# A nanobody against a MIP18 family-like protein

The target is a MIP18 family-like domain-containing protein from the Patescibacteria group. Its site combines loops and helices, with acidic side chains beside hydrophobic ones, and the binder is a 119-residue nanobody. All complexes here are modelled, so both structures and binding outcomes are predictions rather than measurements.

Target sequence: MSPKKKSLEDQIRTKLKLVLDPELGVSILDLGLIYEIVTDKEGVCLITMTLTTIGCPLFAQIQKEVEDRVMEIPAINEVKIELTFDPPWTIDKMTEEAKIQLGLD

Starting nanobody: EVQLVESGGGVVQPGGSLRLSCAASGFTIRDRILYWYRQAAGIERELIASININDITTYVDSVKGRFTISRDNSENTMYLQMNSLRAEDTGLYYCAALGIRNDWLYFYWGQGTLVTVSS

Predicted structure:
Amino acid sequence: MSPKKKSLEDQIRTKLKLVLDPELGVSILDLGLIYEIVTDKEGVCLITMTLTTIGCPLFAQIQKEVEDRVMEIPAINEVKIELTFDPPWTIDKMTEEAKIQLGLD
Amino acid sequence: EVQLVESGGGVVQPGGSLRLSCAASGFTIRDRILYWYRQAAGIERELIASININDITTYVDSVKGRFTISRDNSENTMYLQMNSLRAEDTGLYYCAALGIRNDWLYFYWGQGTLVTVSS
Repeated sequence: MSPKKKSLEDQIRTKLKLVLDPELGVSILDLGLIYEIVTDKEGVCLITMTLTTIGCPLFAQIQKEVEDRVMEIPAINEVKIELTFDPPWTIDKMTEEAKIQLGLD
Repeated sequence: EVQLVESGGGVVQPGGSLRLSCAASGFTIRDRILYWYRQAAGIERELIASININDITTYVDSVKGRFTISRDNSENTMYLQMNSLRAEDTGLYYCAALGIRNDWLYFYWGQGTLVTVSS
């Protein structure tokens, strides 16, 4: 029986779990900030994501860390990040554990 | 109404120390993540220190070992002890607290207190 092959999206999500919001100390994945991940056959990865607050001054820092982590995947040649607020982020996009960790209940 | 009021800023020589205070009202600081930010002229506001609900602290590298964030839940007040001050520490210092407004994460901000490090 062959082991299940981890999809490219799963590999990307594993890397995104390591990227923490510097203000909250919780991964951007557990915060529910990642709306869509799309890859093409040329290894270009488009990540559509949002922020928990409008005008977050730390987005450039988060963007750089996302790019660095996802570029560690050999199949990925380029990472593009698209910021959106549609749909708006809400607290319900967080995992329950993240809400408890942040004192948000 | 949630309010944060900073105090303790002033003029100090390089190598000196200051202690900033952030008095909170309208909420209990025990249950919130709390922050210190600073803003130098012509630069975007930057996070320099945080303390979470479990008293775990973080610091940006430029202040690590020199600045200490703490809180006193009985006084509902957060502090920033600033030692070994340098000219580049000059700026407007803000405290902030994490909260929720209309199902959205929101930062409550103080008015800022000015720290000037000059010889």

Numbering runs sequentially along each chain, not by an antibody scheme. At the start, binder Y35 in CDR1, framework Y37 and L47, and F107 in CDR3 gather around target E23. Other CDR3 residues reach target L24, T52 to I54, and the stretch around W89 and I91.

## CDR3 and the CDR1 tyrosine

The first variant carries L98I and W104H in CDR3. Binder L98 rests against target L24, while W104 covers target T52 to I54, P88 and W89 and hydrogen-bonds to the T52 backbone. Compared with the start, the predicted outcome is a loss. No reliable pose emerges, so neither mutation can be singled out.

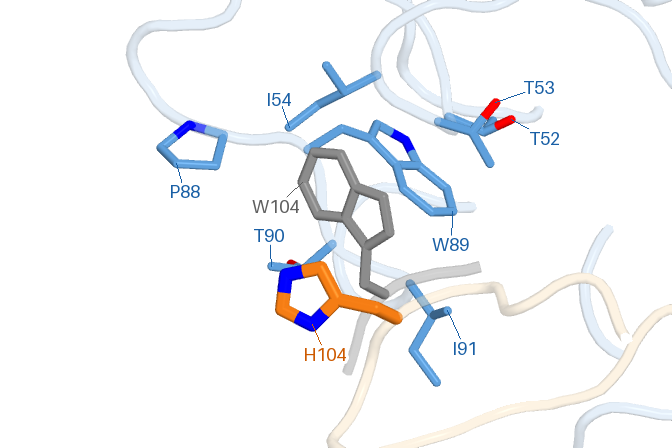
W104H beside target T52 to I54 and P88 to I91, with the old side chain gray, the new one orange and target residues blue. The close-ups each come from a single predicted structure, whose polar contacts are dashed; the text follows the consensus of the predictions, so the two can differ.

Y35L and D103E change two backbone partners: binder Y35 lies against target E23 and bonds to its main chain, while D103 pairs backbone to backbone with target I91. Computed target engagement is greatly reduced, and the pose is uncertain. Leucine lacks the tyrosine hydroxyl, a plausible cost, though D103E may contribute.

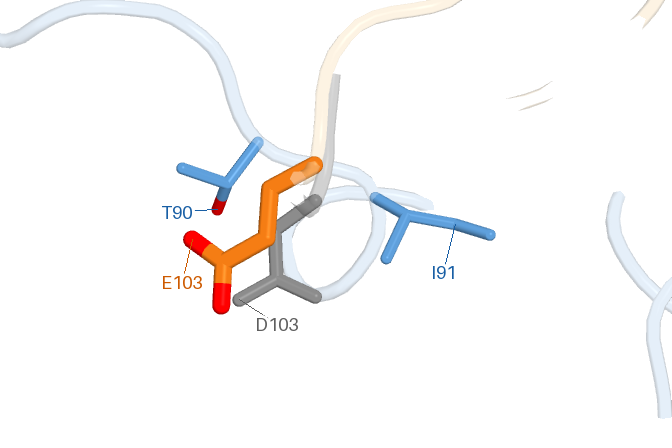
D103E beside target T90 and I91.

W104L and L105V shrink the binder's tryptophan and the neighbouring leucine, which sits against target L24, T52 and W89. Relative to the start, the pair seems to strongly disfavor complex formation in the model. There is no dependable pose, but valine may be too short to reach those partners.

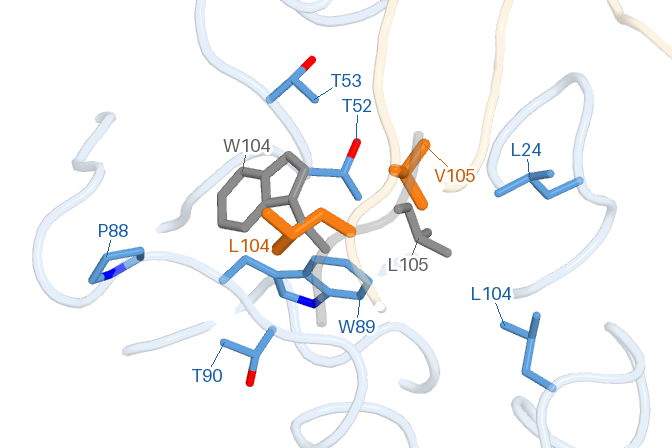
L105V and W104L among target L24, T52, T53 and W89.

Y35V and D103F return to the residues that bond to the backbones of target E23 and I91. This variant's predicted binding is far weaker than that of the start. Its placement is unresolved, although the missing tyrosine hydroxyl is again a suspect.

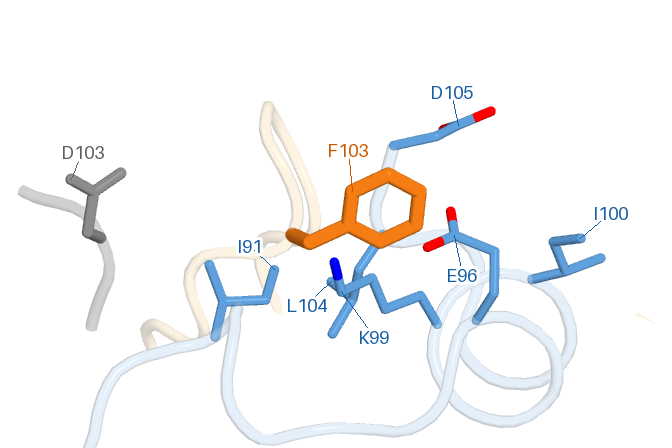
D103F laid onto the earlier design's pose, near target I91, E96, K99 and I100.

I100V, D103K and Y106V all fall in CDR3. Binder I100 touches target I91 and L104, D103 holds the I91 backbone, and Y106 has no steady partner. Against the start, the variant is expected to bind tighter, and it becomes the current lead. V100 keeps the same partners. K103 retains the backbone bond, lies against target T90 and D92, and forms a salt bridge with D92, while binder W104 loses its T52 bond and W89 packing. Exchanging a negative charge for a positive one beside an aspartate probably helps, but that change is not isolated.

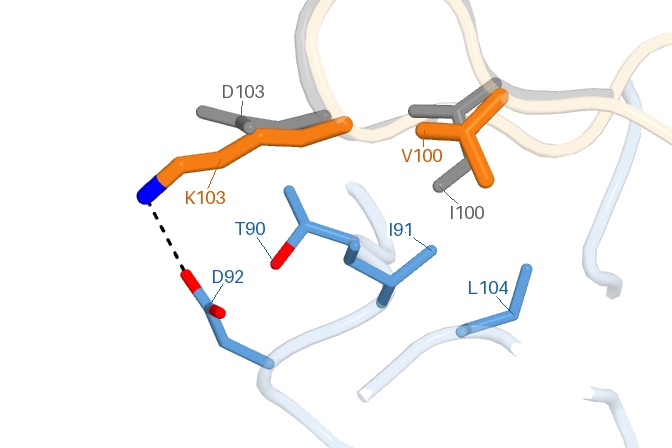
D103K and I100V with target T90, I91, D92 and L104.

## CDR1, CDR2 and CDR3 around the target's C-terminal end

I53N changes a CDR2 residue that grazes target I100, Q101 and G103, and K103V removes the lysine paired with target D92. Against the current lead, the predicted outcome is a large loss. No trustworthy pose results, but valine cannot form the salt bridge, which may be part of the cost.

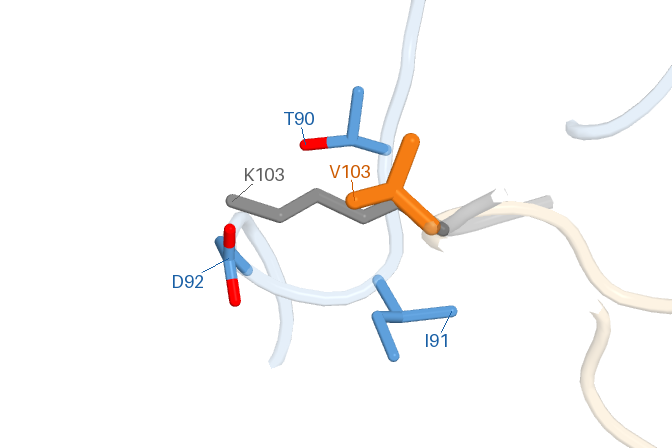
K103V beside target T90, I91 and D92.

D31G alters a CDR1 residue that brushes target G103, and W104F replaces a tryptophan now only skimming target T52, T53 and W89. Modelled engagement improves, and both mutations join the current lead. G31 has no steady contact, F104 settles against target T90, and binder I53 now rests on target G103. The smaller ring may fit better, or removing an aspartate may ease the approach to an acidic target.

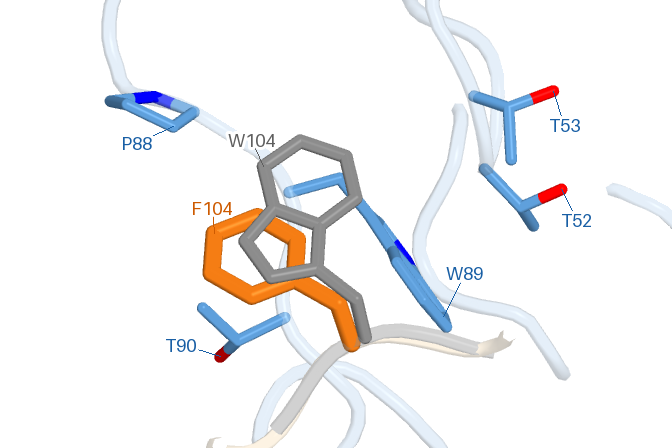
W104F with target T52, T53, P88, W89 and T90.

I33Y enlarges the CDR1 residue lying on target L102, while F104W returns tryptophan to the position touching target T90. Relative to the current lead, the pair is predicted to disfavor complex formation. Y33 keeps L102 and adds packing and a backbone hydrogen bond at target L24, while W104 meets target P88 instead of T90. These contacts do not readily explain the loss.

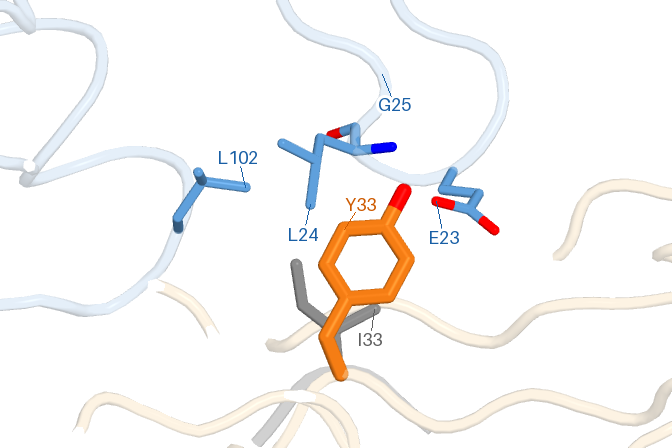
I33Y near target E23, L24, G25 and L102.

I53L and L105F keep both positions hydrophobic. Binder I53 touches target L102 and G103 here, and L105 touches target L24, T52, W89 and I91. Computed binding is weaker than that of the current lead. F105 additionally reaches target L102 and L104, but binder L53 loses G103 and binder I33 loses L102. The bulkier ring may gain its contacts at the other loops' expense.

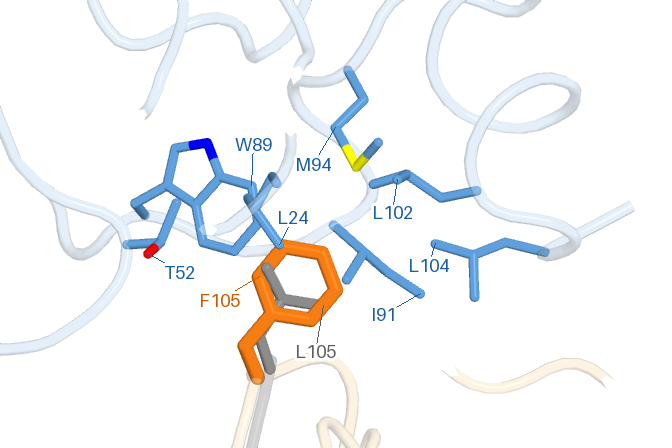
L105F among target L24, W89, I91, L102 and L104.

V100F adds bulk where the binder meets target I91 and L104, and F104D replaces the ring on target T90 with an acid. Versus the current lead, the variant is expected to bind far more weakly. With no settled pose, crowding by phenylalanine and the cost of desolvating aspartate are only possibilities.

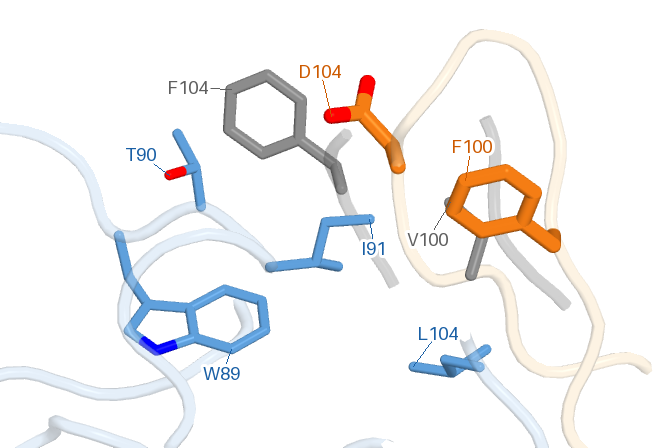
V100F and F104D with target W89, T90, I91 and L104.

## The E23 contacts and the neighbouring CDR3 residues

I33M and Y35P change the CDR1 residues on target L102 and E23, respectively. The predicted outcome against the current lead is a loss. M33 shifts to target L24, and P35 has no steady partner. Binder R32, I53 and L98 gain contacts along target Q101 to G103, but I53 leaves G103 and binder L105 leaves L24. This rearrangement apparently fails to repay the lost E23 bond, and proline may also distort the strand.

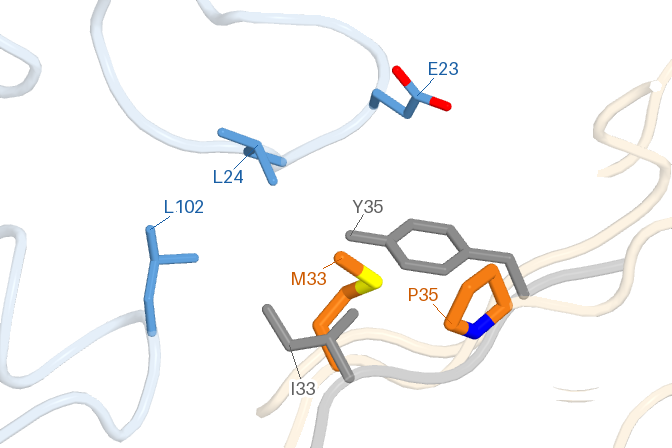
I33M and Y35P beside target E23, L24 and L102.

F104Q and F107K put polar side chains in place of rings resting on target T90 and E23. Predicted engagement improves, making this the current lead. Q104 lies against target T53 and bonds to the W89 backbone, while K107 forms a salt bridge with target E23 and touches I54. Binder L105 also gains target I54 and bonds through its own backbone to T53. Charge pairing and a better-seated loop could both contribute.

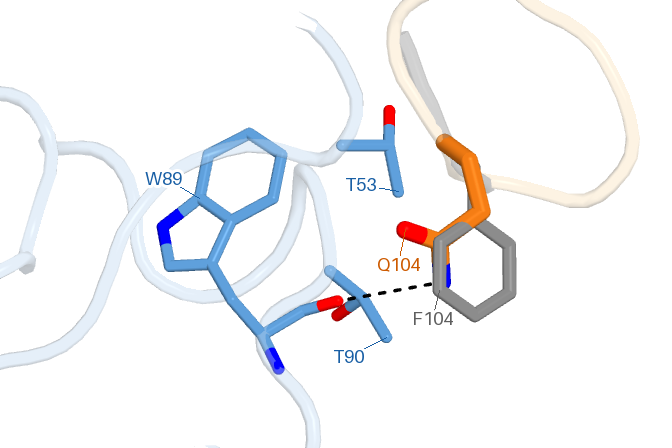
F104Q with target T53, W89 and T90.

I53Q and Q104H alter the binder's contact with target G103 and its hold on target T53 and W89. Relative to the current lead, they seem to strongly disfavor the modelled complex. The pose is unreliable; histidine may miss glutamine's hydrogen-bond geometry, or CDR2 may need its isoleucine.

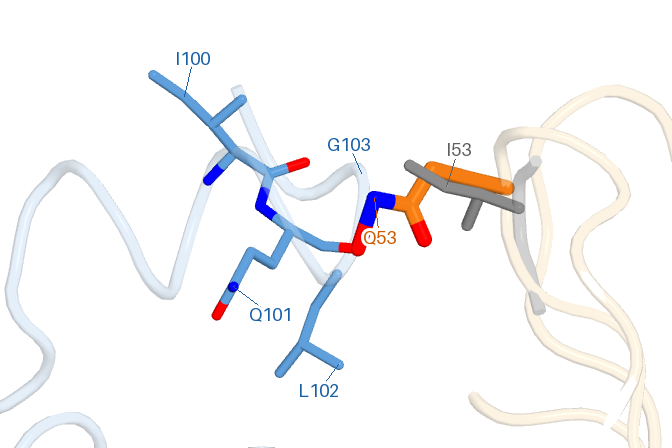
I53Q beside target I100 to G103.

V100I, K103H and L105Q come together. Binder V100 touches target I91 and L104, K103 pairs with target D92, and L105 nestles among target L24, T52, I54, W89, I91 and M94. Predicted binding is far weaker than that of the current lead. No convincing pose appears, but glutamine should suit that largely hydrophobic pocket poorly, and mostly neutral histidine is an unlikely substitute for lysine.

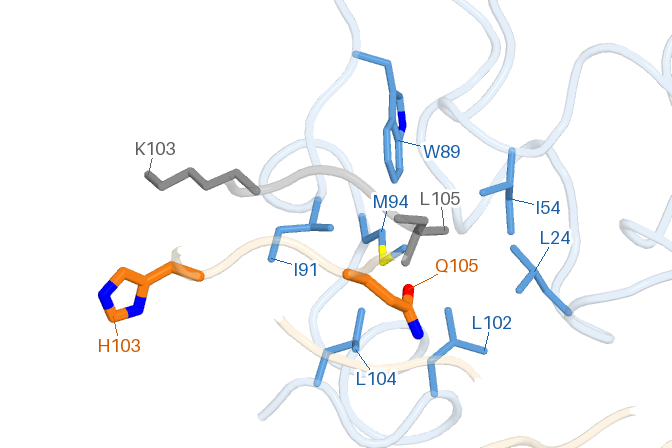
L105Q and K103H laid onto the earlier design's pose, among target L24, I54, W89, I91 and M94.

I33L changes a residue now only brushing target E23, L24 and L102, and Y35R replaces the tyrosine on E23. Versus the current lead, the variant is computed to bind far more weakly. R35 keeps the bond to the E23 backbone and adds a salt bridge, but the ring's packing is gone and L33 has no steady contact. Binder L98 gains target L102, I53 loses target G103, and L105 trades target M94 for L104. With binder K107 already on E23, another positive charge may add little.

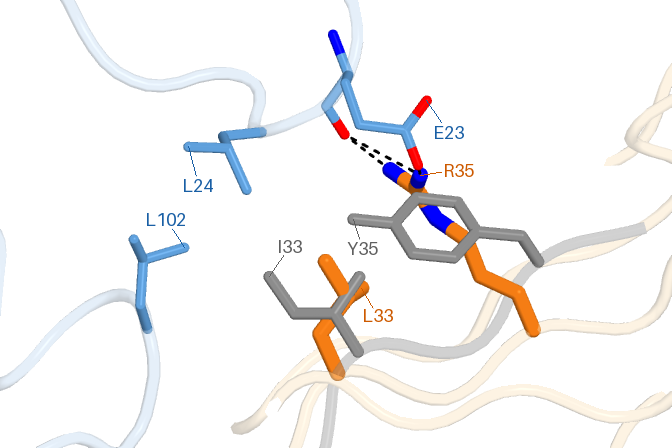
Y35R and I33L near target E23, L24 and L102.

Q104R, V106Q and K107L surround binder L105. Q104 holds target T53 and W89, V106 grazes target T53 and I54, and K107 pairs with target E23. The predicted outcome against the current lead is a large loss. R104 bonds to the target's T52 and W89 backbones, but Q106 has no steady partner and L107 scarcely reaches E23. Binder L105 loses T53 and I54, and K103 loses its packing against target D92. Losing the E23 salt bridge and loosening the loop probably both matter.

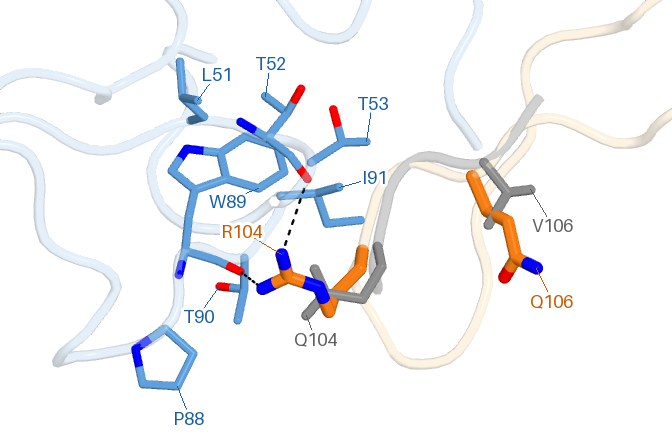
Q104R and V106Q with target T52, T53, W89 and T90.

Y35F removes the hydroxyl that bonds to target E23, and L105R puts a charge on the residue seated among target L24, W89, I91 and M94. Modelled engagement is reduced relative to the current lead. The nanobody adopts a different pose, with F35 on target E72 and R105 forming salt bridges with target E67 and D68. The original pocket probably accommodates arginine poorly.

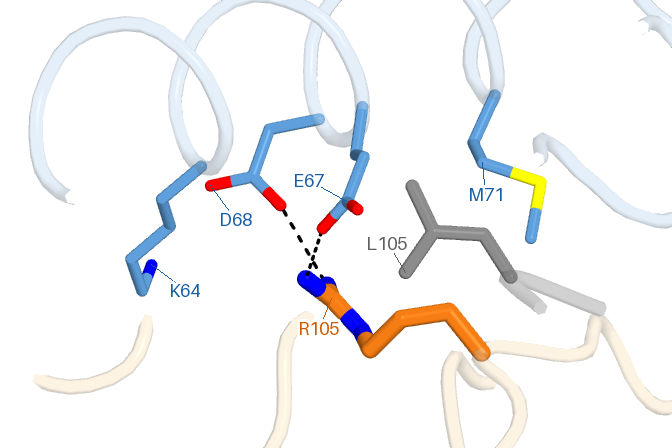
L105R with the old binder laid onto the new pose, near target K64, E67, D68 and M71.

## The whole interface

The best design carries D31G, I100V, D103K, W104Q, Y106V and F107K, and its predicted binding is far better than that of the start.

Final nanobody: EVQLVESGGGVVQPGGSLRLSCAASGFTIRGRILYWYRQAAGIERELIASININDITTYVDSVKGRFTISRDNSENTMYLQMNSLRAEDTGLYYCAALGVRNKQLVKYWGQGTLVTVSS

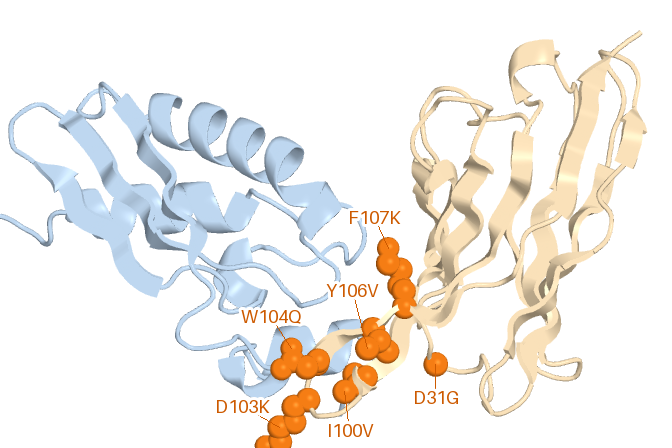
The final complex, with the target pale blue, the binder pale orange and side chains that differ from the start as orange spheres.

Because mutations always come in groups, preferences at single positions remain inferences. The predictions favor a compact hydrophobic centre: binder L105 among target L24, W89, I91 and M94, supported by binder L98 and V100, with CDR2's I53 on target G103. Around it they favor lysines at binder 103 and 107, facing target D92 and E23, and glutamine at binder 104, reaching the target's W89 backbone. Binder Y35 supplies both a ring and a hydroxyl to target E23, alongside the unvaried Y37 and L47.

The predictions argue against replacing binder Y35 or I53, giving up either lysine, or making binder 105 smaller, bulkier, polar or charged. They favor keeping this arrangement intact over adding contacts that disturb it.